The nanobody covered a surface of helices, loops and a little strand on a bacterial thiamine-binding protein domain-containing protein. Several glutamates made one part of this surface acidic, while the loops offered exposed backbone, a proline and a methionine. All structures and binding effects described here were computed, and none was measured.

Target sequence: MSVLMEFAVFPTDKGESVSAYVARVLRVVRQSGHPHQLTAMGTIVETETMAEATELLNRAYAVLAEDCNRVYATAKFDVRAGPMGRLEAKVKSVEEKVRGA

Starting nanobody sequence: DVQLVESGGGLVQPGGSLRLSCAASGFTFSSSRMSWFRQAPGKEREFIGAIHRSGGSTYYADSEKGRFTISRDNSKNTLYLQMNSLRPEDTAVYYCAALIVYPSRGGIAITYWGQGTLVTVSS

Predicted complex (target, then binder):
């Protein structure tokens, strides 16, 4: 099983820089050990199961819940039977097409 | 009860090699994602690499590709970390981790950690 989760989690109750809070979320992702890729609008993560993806999403929220009173979160999923490795393969395929163009 | 016990740590010279083991019990080892992390003194815990459930494919942190190899032996419920070309910067406590999914508990996933094994790379 391969689960691609594209998600974003950030506070909406801060007048200061939101970037410091987004950095906490990104650290959770980087320290999770799941394959991932940062995007302009969020983060793509690949897990073997939906349970693993939602566990990561919950941890990402939890680091903001300590001191944020309002948090915006989105998540979308592409779940597919078959082996892991879709995230790395997608990046390689796009890079090959760009080089061939 | 879930148990993860790391072993194989010790003192090694720069350029040397070391193989760590993690003995696992209390869960279905072959169905669980297994990982290695490390924590150097005064630093945050750092992901090294993981081996996915059955099929054995691996994923490594970008900084560690090429020197470390993760493998598993499902018949022995054991995870391995082969470390080559060791440097003083590799000095850390090395942790085994298991990510276990519980379908009967609403499909939650829980991460369990071993107690760690110390690796010291020094002349």
């Amino acid at each position: 099983m391969s689960v691609l989760m594209e998600f974003a989690v950030f506070p909406t109750d801060k007048g200061e820089s939101v970037s410091a809070y987004v950095a906490r979320v990104l650290r959770v992702v980087r320290q999770s050990g799941h394959p991932h890729q940062l995007t302009a609008m969020g983060t793509i993560v690949e897990t073997e199961t939906m349970a693993e993806a939602t566990e990561l999403l919950n941890r990402a929220y939890a680091v903001l819940a300590e001191d944020c009173n309002r948090v915006y979160a989105t998540a979308k999923f592409d779940v597919r039977a078959g082996p892991m490795g879709r995230l790395e393969a997608k990046v390689k395929s796009v890079e090959e097409k760009v080089r061939g163009a | 009860d879930v148990q993860l016990v790391e072993s194989g740590g010790g003192l090694v010279q720069p350029g040397g090699s070391l193989r760590l083991s993690c003995a696992a019990s209390g869960f279905t080892f072959s169905s669980s994602r297994m990982s290695w992390f490390r924590q150097a003194p005064g630093k945050e815990r750092e992901f090294i690499g993981a081996i996915h459930r059955s099929g054995g494919s691996t994923y490594y942190a970008d900084s560690e590709k090429g020197r470390f190899t993760i493998s598993r032996d499902n018949s022995k419920n054991t995870l391995y970390l082969q470390m080559n070309s060791l440097r003083p910067e590799d000095t850390a406590v090395y942790y085994c981790a298991a990510l276990i999914v519980y379908p009967s508990r609403g499909g939650i996933a829980i991460t369990y950690w071993g107690q760690g094994t110390l690796v010291t790379v020094s002349s």

Residues are numbered sequentially along each chain, without an antibody numbering scheme. Each design was built on the best design so far and compared with it.

The first design made the substitution L99H in the binder's CDR3, where leucine rested against target E52. Predicted affinity decreased. The complex could not be modelled reliably, but a rigid, polar imidazole may have fitted the glutamate's hydrocarbon stem less well than leucine did.

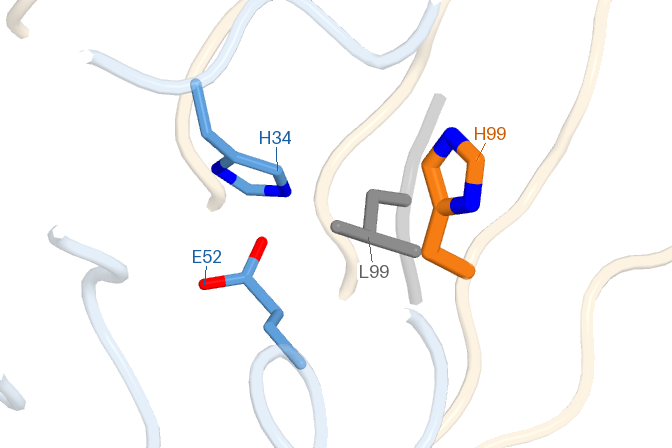
L99H beside target H34 and E52, with the old side chain in gray, the new one in orange and target residues in blue. Each close-up shows one of several predicted models, with close polar atoms joined by dashes; only those that persist from model to model count as bonds in the text.

Further along CDR3, A109F put a phenyl ring in place of a methyl group that touched the target's helical residues A51, E52 and E55. This was predicted to be deleterious. No dependable structure emerged, so crowding against the helix was only a plausible explanation.

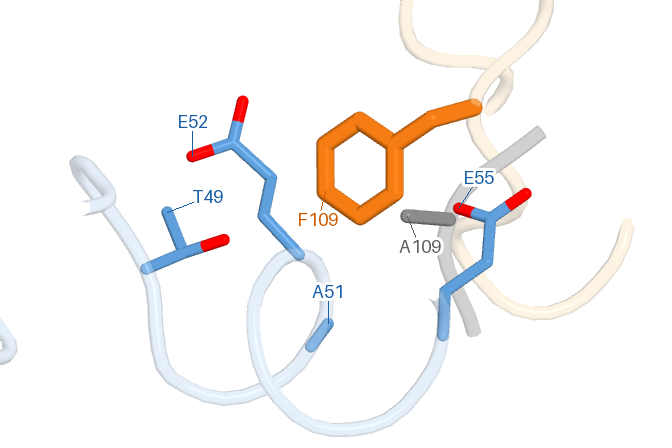
A109F with target T49, A51, E52 and E55.

The next design combined H52D in CDR2 with I108E in CDR3. The histidine lay against target E48 and M84, while the isoleucine only grazed target A51. Predicted affinity was lower, and the binder's placement was uncertain. Two new carboxylates could have been repelled by the acidic surface, although their effects could not be separated.

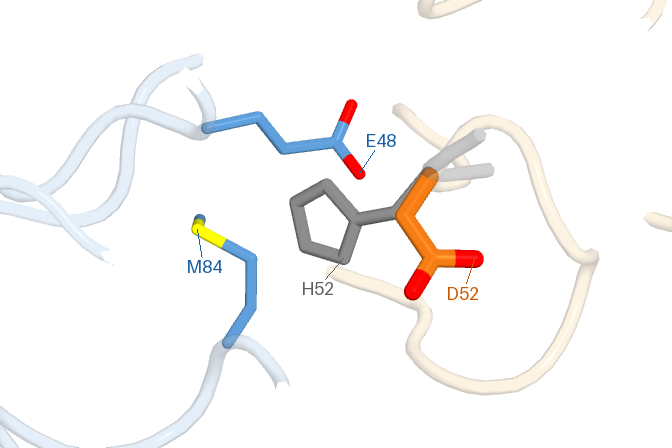
H52D with target E48 and M84.

A109G removed the binder methyl group that met target A51, E52 and E55. Predicted affinity decreased, with no trustworthy model of the contacts. Glycine has no side chain to bury and makes a loop more flexible, and either property might have mattered.

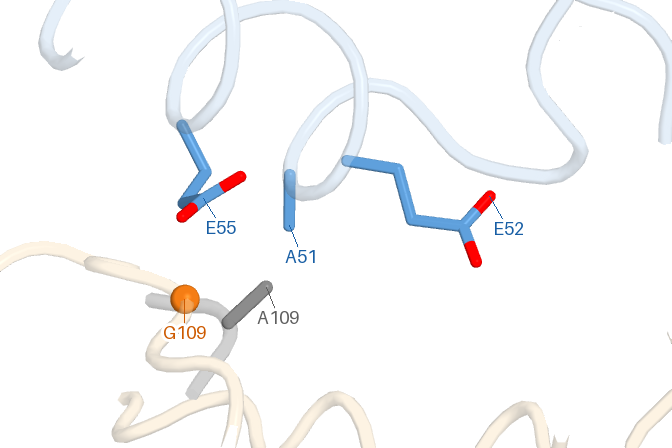
A109G beside target A51, E52 and E55.

Y59T and G107L were then made together. The CDR2 tyrosine leaned on target loop residues H34 and P35, and the CDR3 glycine scarcely reached target A51. The pair was predicted to be strongly deleterious. The binding geometry was unresolved, leaving loss of the aromatic ring, a more constrained CDR3, or both as possible causes.

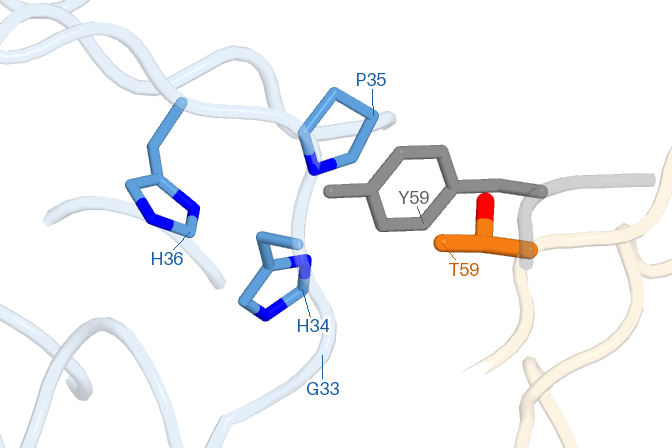
Y59T with target G33, H34, P35 and H36.

Y59R alone exchanged the same tyrosine, next to target H34 and P35, for a long, positively charged side chain. Predicted affinity was lower. The arginine could not be placed with confidence, but it may have been a poor replacement for an aromatic face against proline.

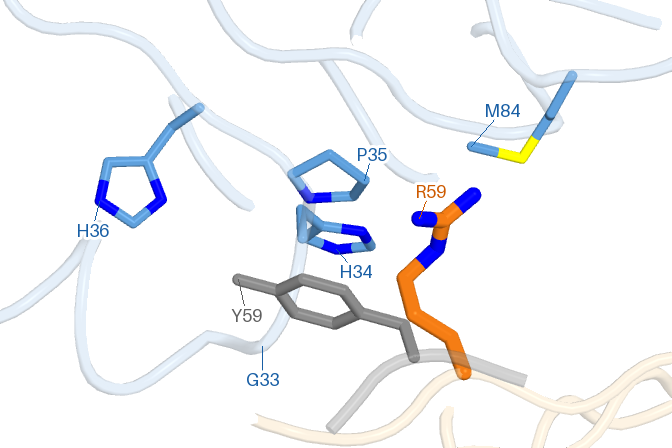
Y59R with target G33, H34, P35, H36 and M84.

R53Y altered a CDR2 arginine that lay against target E48 and hydrogen-bonded to it through the binder's backbone. The substitution was predicted to be deleterious. Its contacts remained uncertain, though removing a positive charge beside the glutamates probably sacrificed some electrostatic attraction.

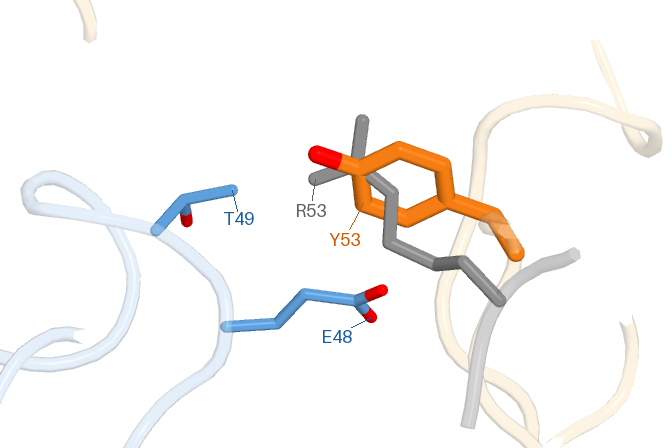
R53Y beside target E48 and T49.

Another design paired Y59R with G107L, changing the tyrosine at target H34 and P35 and the glycine near target A51. Predicted affinity decreased, and no reliable arrangement was found to explain why. Leucine had not rescued the arginine variant, and the starting sequence remained the best design so far.

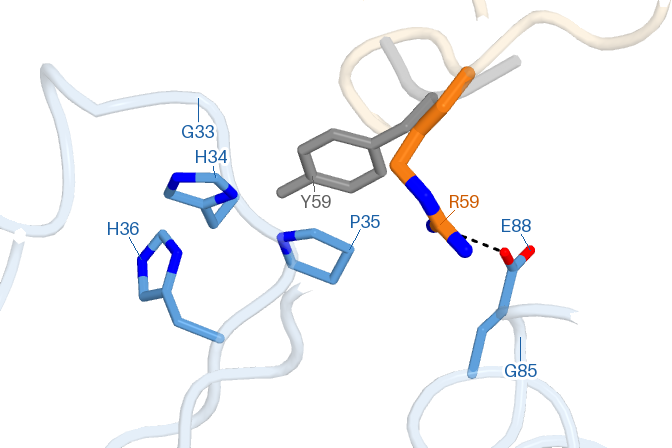
Y59R with target G33, H34, P35, H36, G85 and E88.

H52W enlarged the CDR2 ring that contacted target E48 and M84. Predicted affinity increased, and the substitution was carried forward. Tryptophan kept both neighbours and also reached target P35, suggesting that its broad indole filled the space among these loop residues better. Elsewhere, binder R53 gained a salt bridge to target E52, while binder R33, V101 and A109 lost their packing against target H34, A51 and E55, respectively.

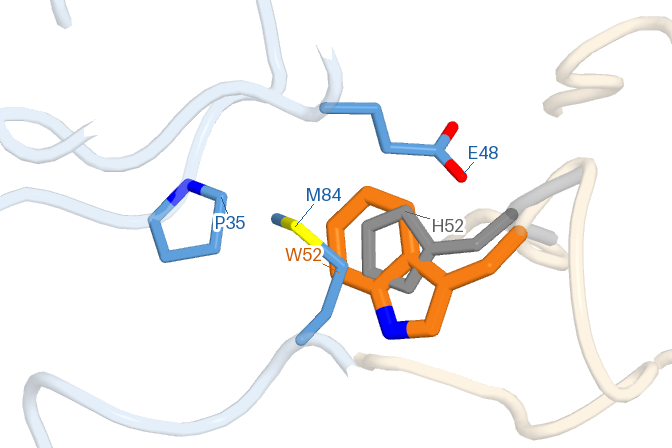
H52W among target P35, E48 and M84.

On this background, A109V added two methyl groups to a binder alanine that now touched target A51 and E52. The change was predicted to be beneficial and was kept. Valine held those contacts and restored the one with target E55. Binder R33 also gained a hydrogen bond to the backbone of target S32, although binder R53 lost its salt bridge. Given the glycine and phenylalanine results, a compact, branched side chain seemed to match the room available beside the helix.

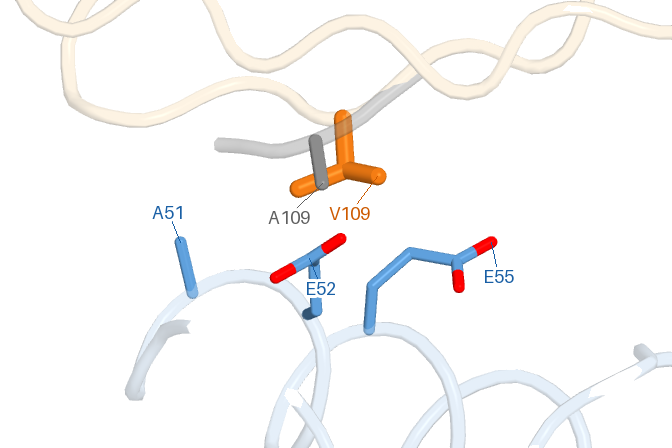
A109V with target A51, E52 and E55.

With W52 and V109 in the binder, Y59K replaced a tyrosine that sat against target P35 and hydrogen-bonded to the backbone of target G33. Predicted affinity decreased sharply. The nanobody was modelled in a different position, with the lysine against target R27, bringing two positive charges close together. That repulsion may have contributed, but the feature shared with the threonine and arginine variants was loss of the tyrosine ring.

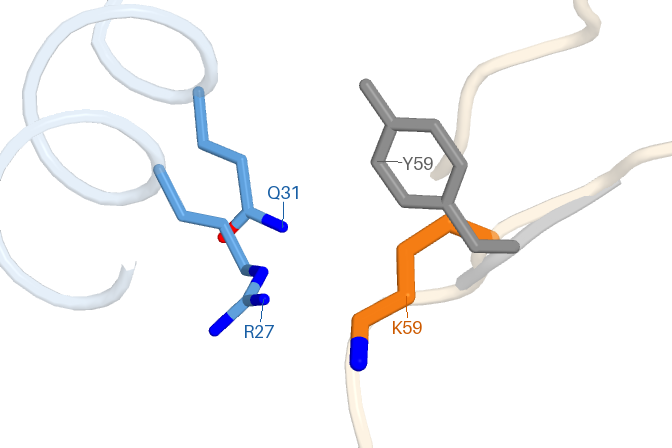
Y59K near target R27 and Q31, with the old binder laid onto the new pose.

V109Y introduced a large aromatic group where the binder's valine met target A51, E52 and E55. Predicted affinity was much lower. Yet the tyrosine contacted target H34, E52, E55 and R59, hydrogen-bonding to H34 and, through its own backbone, to R59. Binder R33, F37 and I108 gained packing too, while binder Y59 lost its bond to target G33. These contacts did not readily explain the result. Accommodating the ring may have strained the interface, a reminder that additional contacts need not mean a better fit.

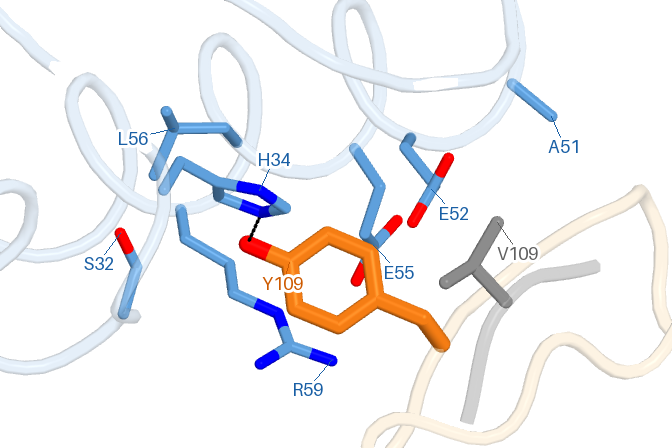
V109Y with target S32, H34, A51, E52, E55, L56 and R59.

Next came G55D in CDR2 together with G107N in CDR3. The first glycine had no consistent target contact, and the second only brushed target A51. Predicted affinity was higher, and both substitutions joined the best design so far. The aspartate settled against target M84 and hydrogen-bonded to its backbone, whereas the asparagine remained marginal to the interface. A carboxylate can accept a hydrogen bond from a backbone amide, which may have helped anchor CDR2, but neither substitution was tested alone.

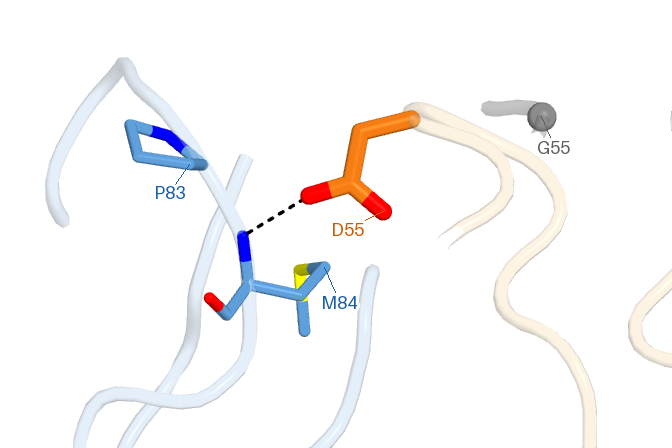
G55D near target P83 and M84, with the old binder laid onto the new pose.

W52L placed a smaller, aliphatic side chain where the binder's tryptophan now spanned target P35, E46, E48 and M84. It was predicted to be deleterious. Leucine retained only E48 and M84. Binder R33 lost its hydrogen bonds to target S32 and H34 and its packing against target G33, although binder E44 gained a hydrogen bond to target Q31. Hydrophobic character without the indole's reach appeared insufficient.

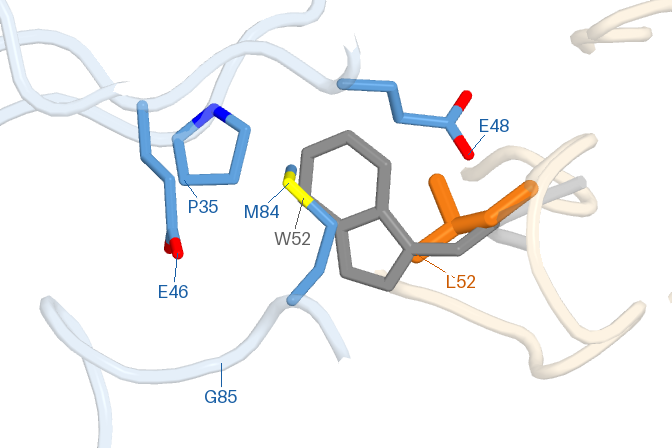
W52L among target P35, E46, E48, M84 and G85.

W52Y and N107Y put tyrosines in place of that same tryptophan and the binder asparagine that skimmed target A51. Predicted affinity decreased. Binder Y107 hardly engaged the target, and Y52, like leucine, touched E48 and M84 but missed P35 and E46. The changes at binder R33 and E44 also recurred. A single ring was probably too small at position 52, though a cost from N107Y could not be excluded.

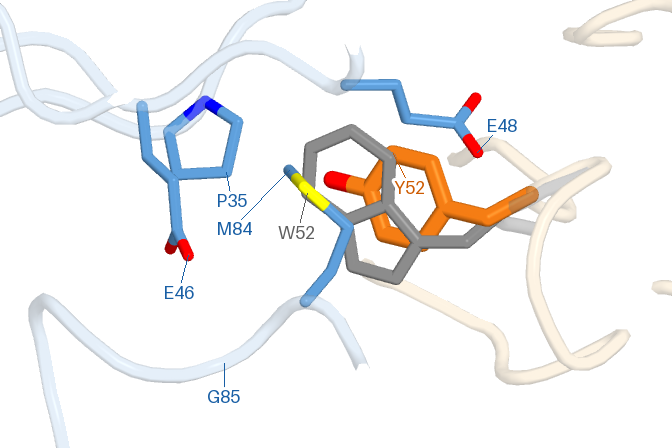
W52Y with target P35, E46, E48, M84 and G85.

S31K changed a CDR1 serine with no persistent target contact, while W52S in the same design replaced the indole lying across target P35, E46, E48 and M84. Together they lowered predicted affinity. The lysine found no stable partner, and the new serine only just reached target E48. Binder R33 traded contacts with target S32, G33 and H34 for a salt bridge to E48, and binder Y59 gained contact with target H34. Lost tryptophan packing was the likelier cause, although this design did not isolate it.

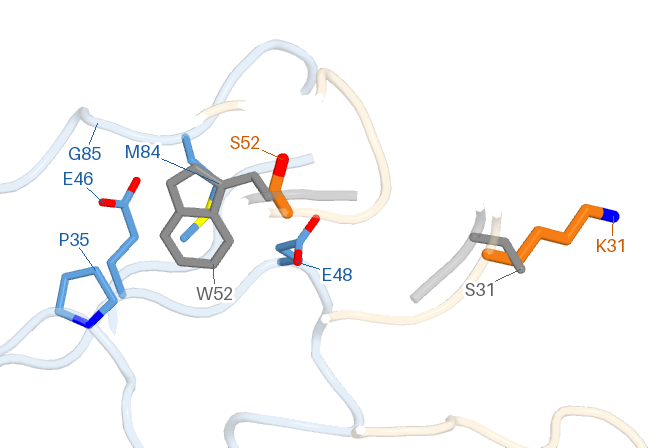
W52S and S31K with target P35, E46, E48, M84 and G85.

V101L lengthened a CDR3 side chain that rested on target E52. The substitution was predicted to be neutral and was not retained. Leucine touched target T49 instead, apparently exchanging one modest contact for another of similar value.

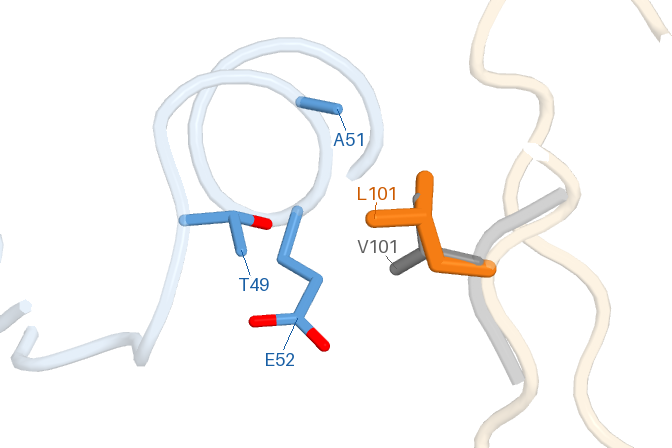
V101L beside target T49, A51 and E52.

The best design overall carried H52W, G55D, G107N and A109V. Its predicted affinity was much higher than that of the starting nanobody, and its interface was modelled with confidence.

Final nanobody sequence: DVQLVESGGGLVQPGGSLRLSCAASGFTFSSSRMSWFRQAPGKEREFIGAIWRSDGSTYYADSEKGRFTISRDNSKNTLYLQMNSLRPEDTAVYYCAALIVYPSRGNIVITYWGQGTLVTVSS

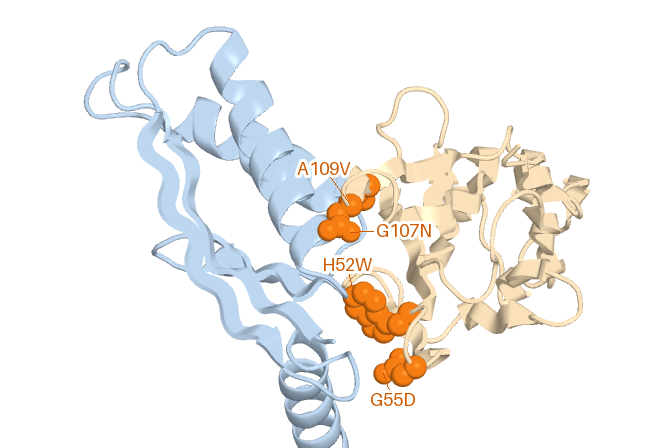
The whole final complex, with the target in pale blue, the binder in pale orange and side chains that differ from the start as orange spheres.

Against this target, the predictions favored a broad tryptophan at binder position 52 to cover target P35, E46, E48 and M84, and a compact valine at 109 against the helix bearing A51, E52 and E55. They favored keeping binder Y59, which combined proline packing with a hydrogen bond to target backbone, along with R53 and L99 beside the glutamates. Binder D55, next to target M84, was favored in combination with N107, while position 101 accepted valine or leucine. Polar contacts completed the modelled interface: binder R33 with target S32, G33 and H34, binder S54 with target E48, and framework E44 and R45 with target R27 and Q31, respectively.

The predictions disfavored smaller side chains at binder position 52, glycine or aromatic rings at 109, positive charges at 59, tyrosine at 53, histidine at 99, and a pair of acidic residues at 52 and 108 facing the target's acidic surface.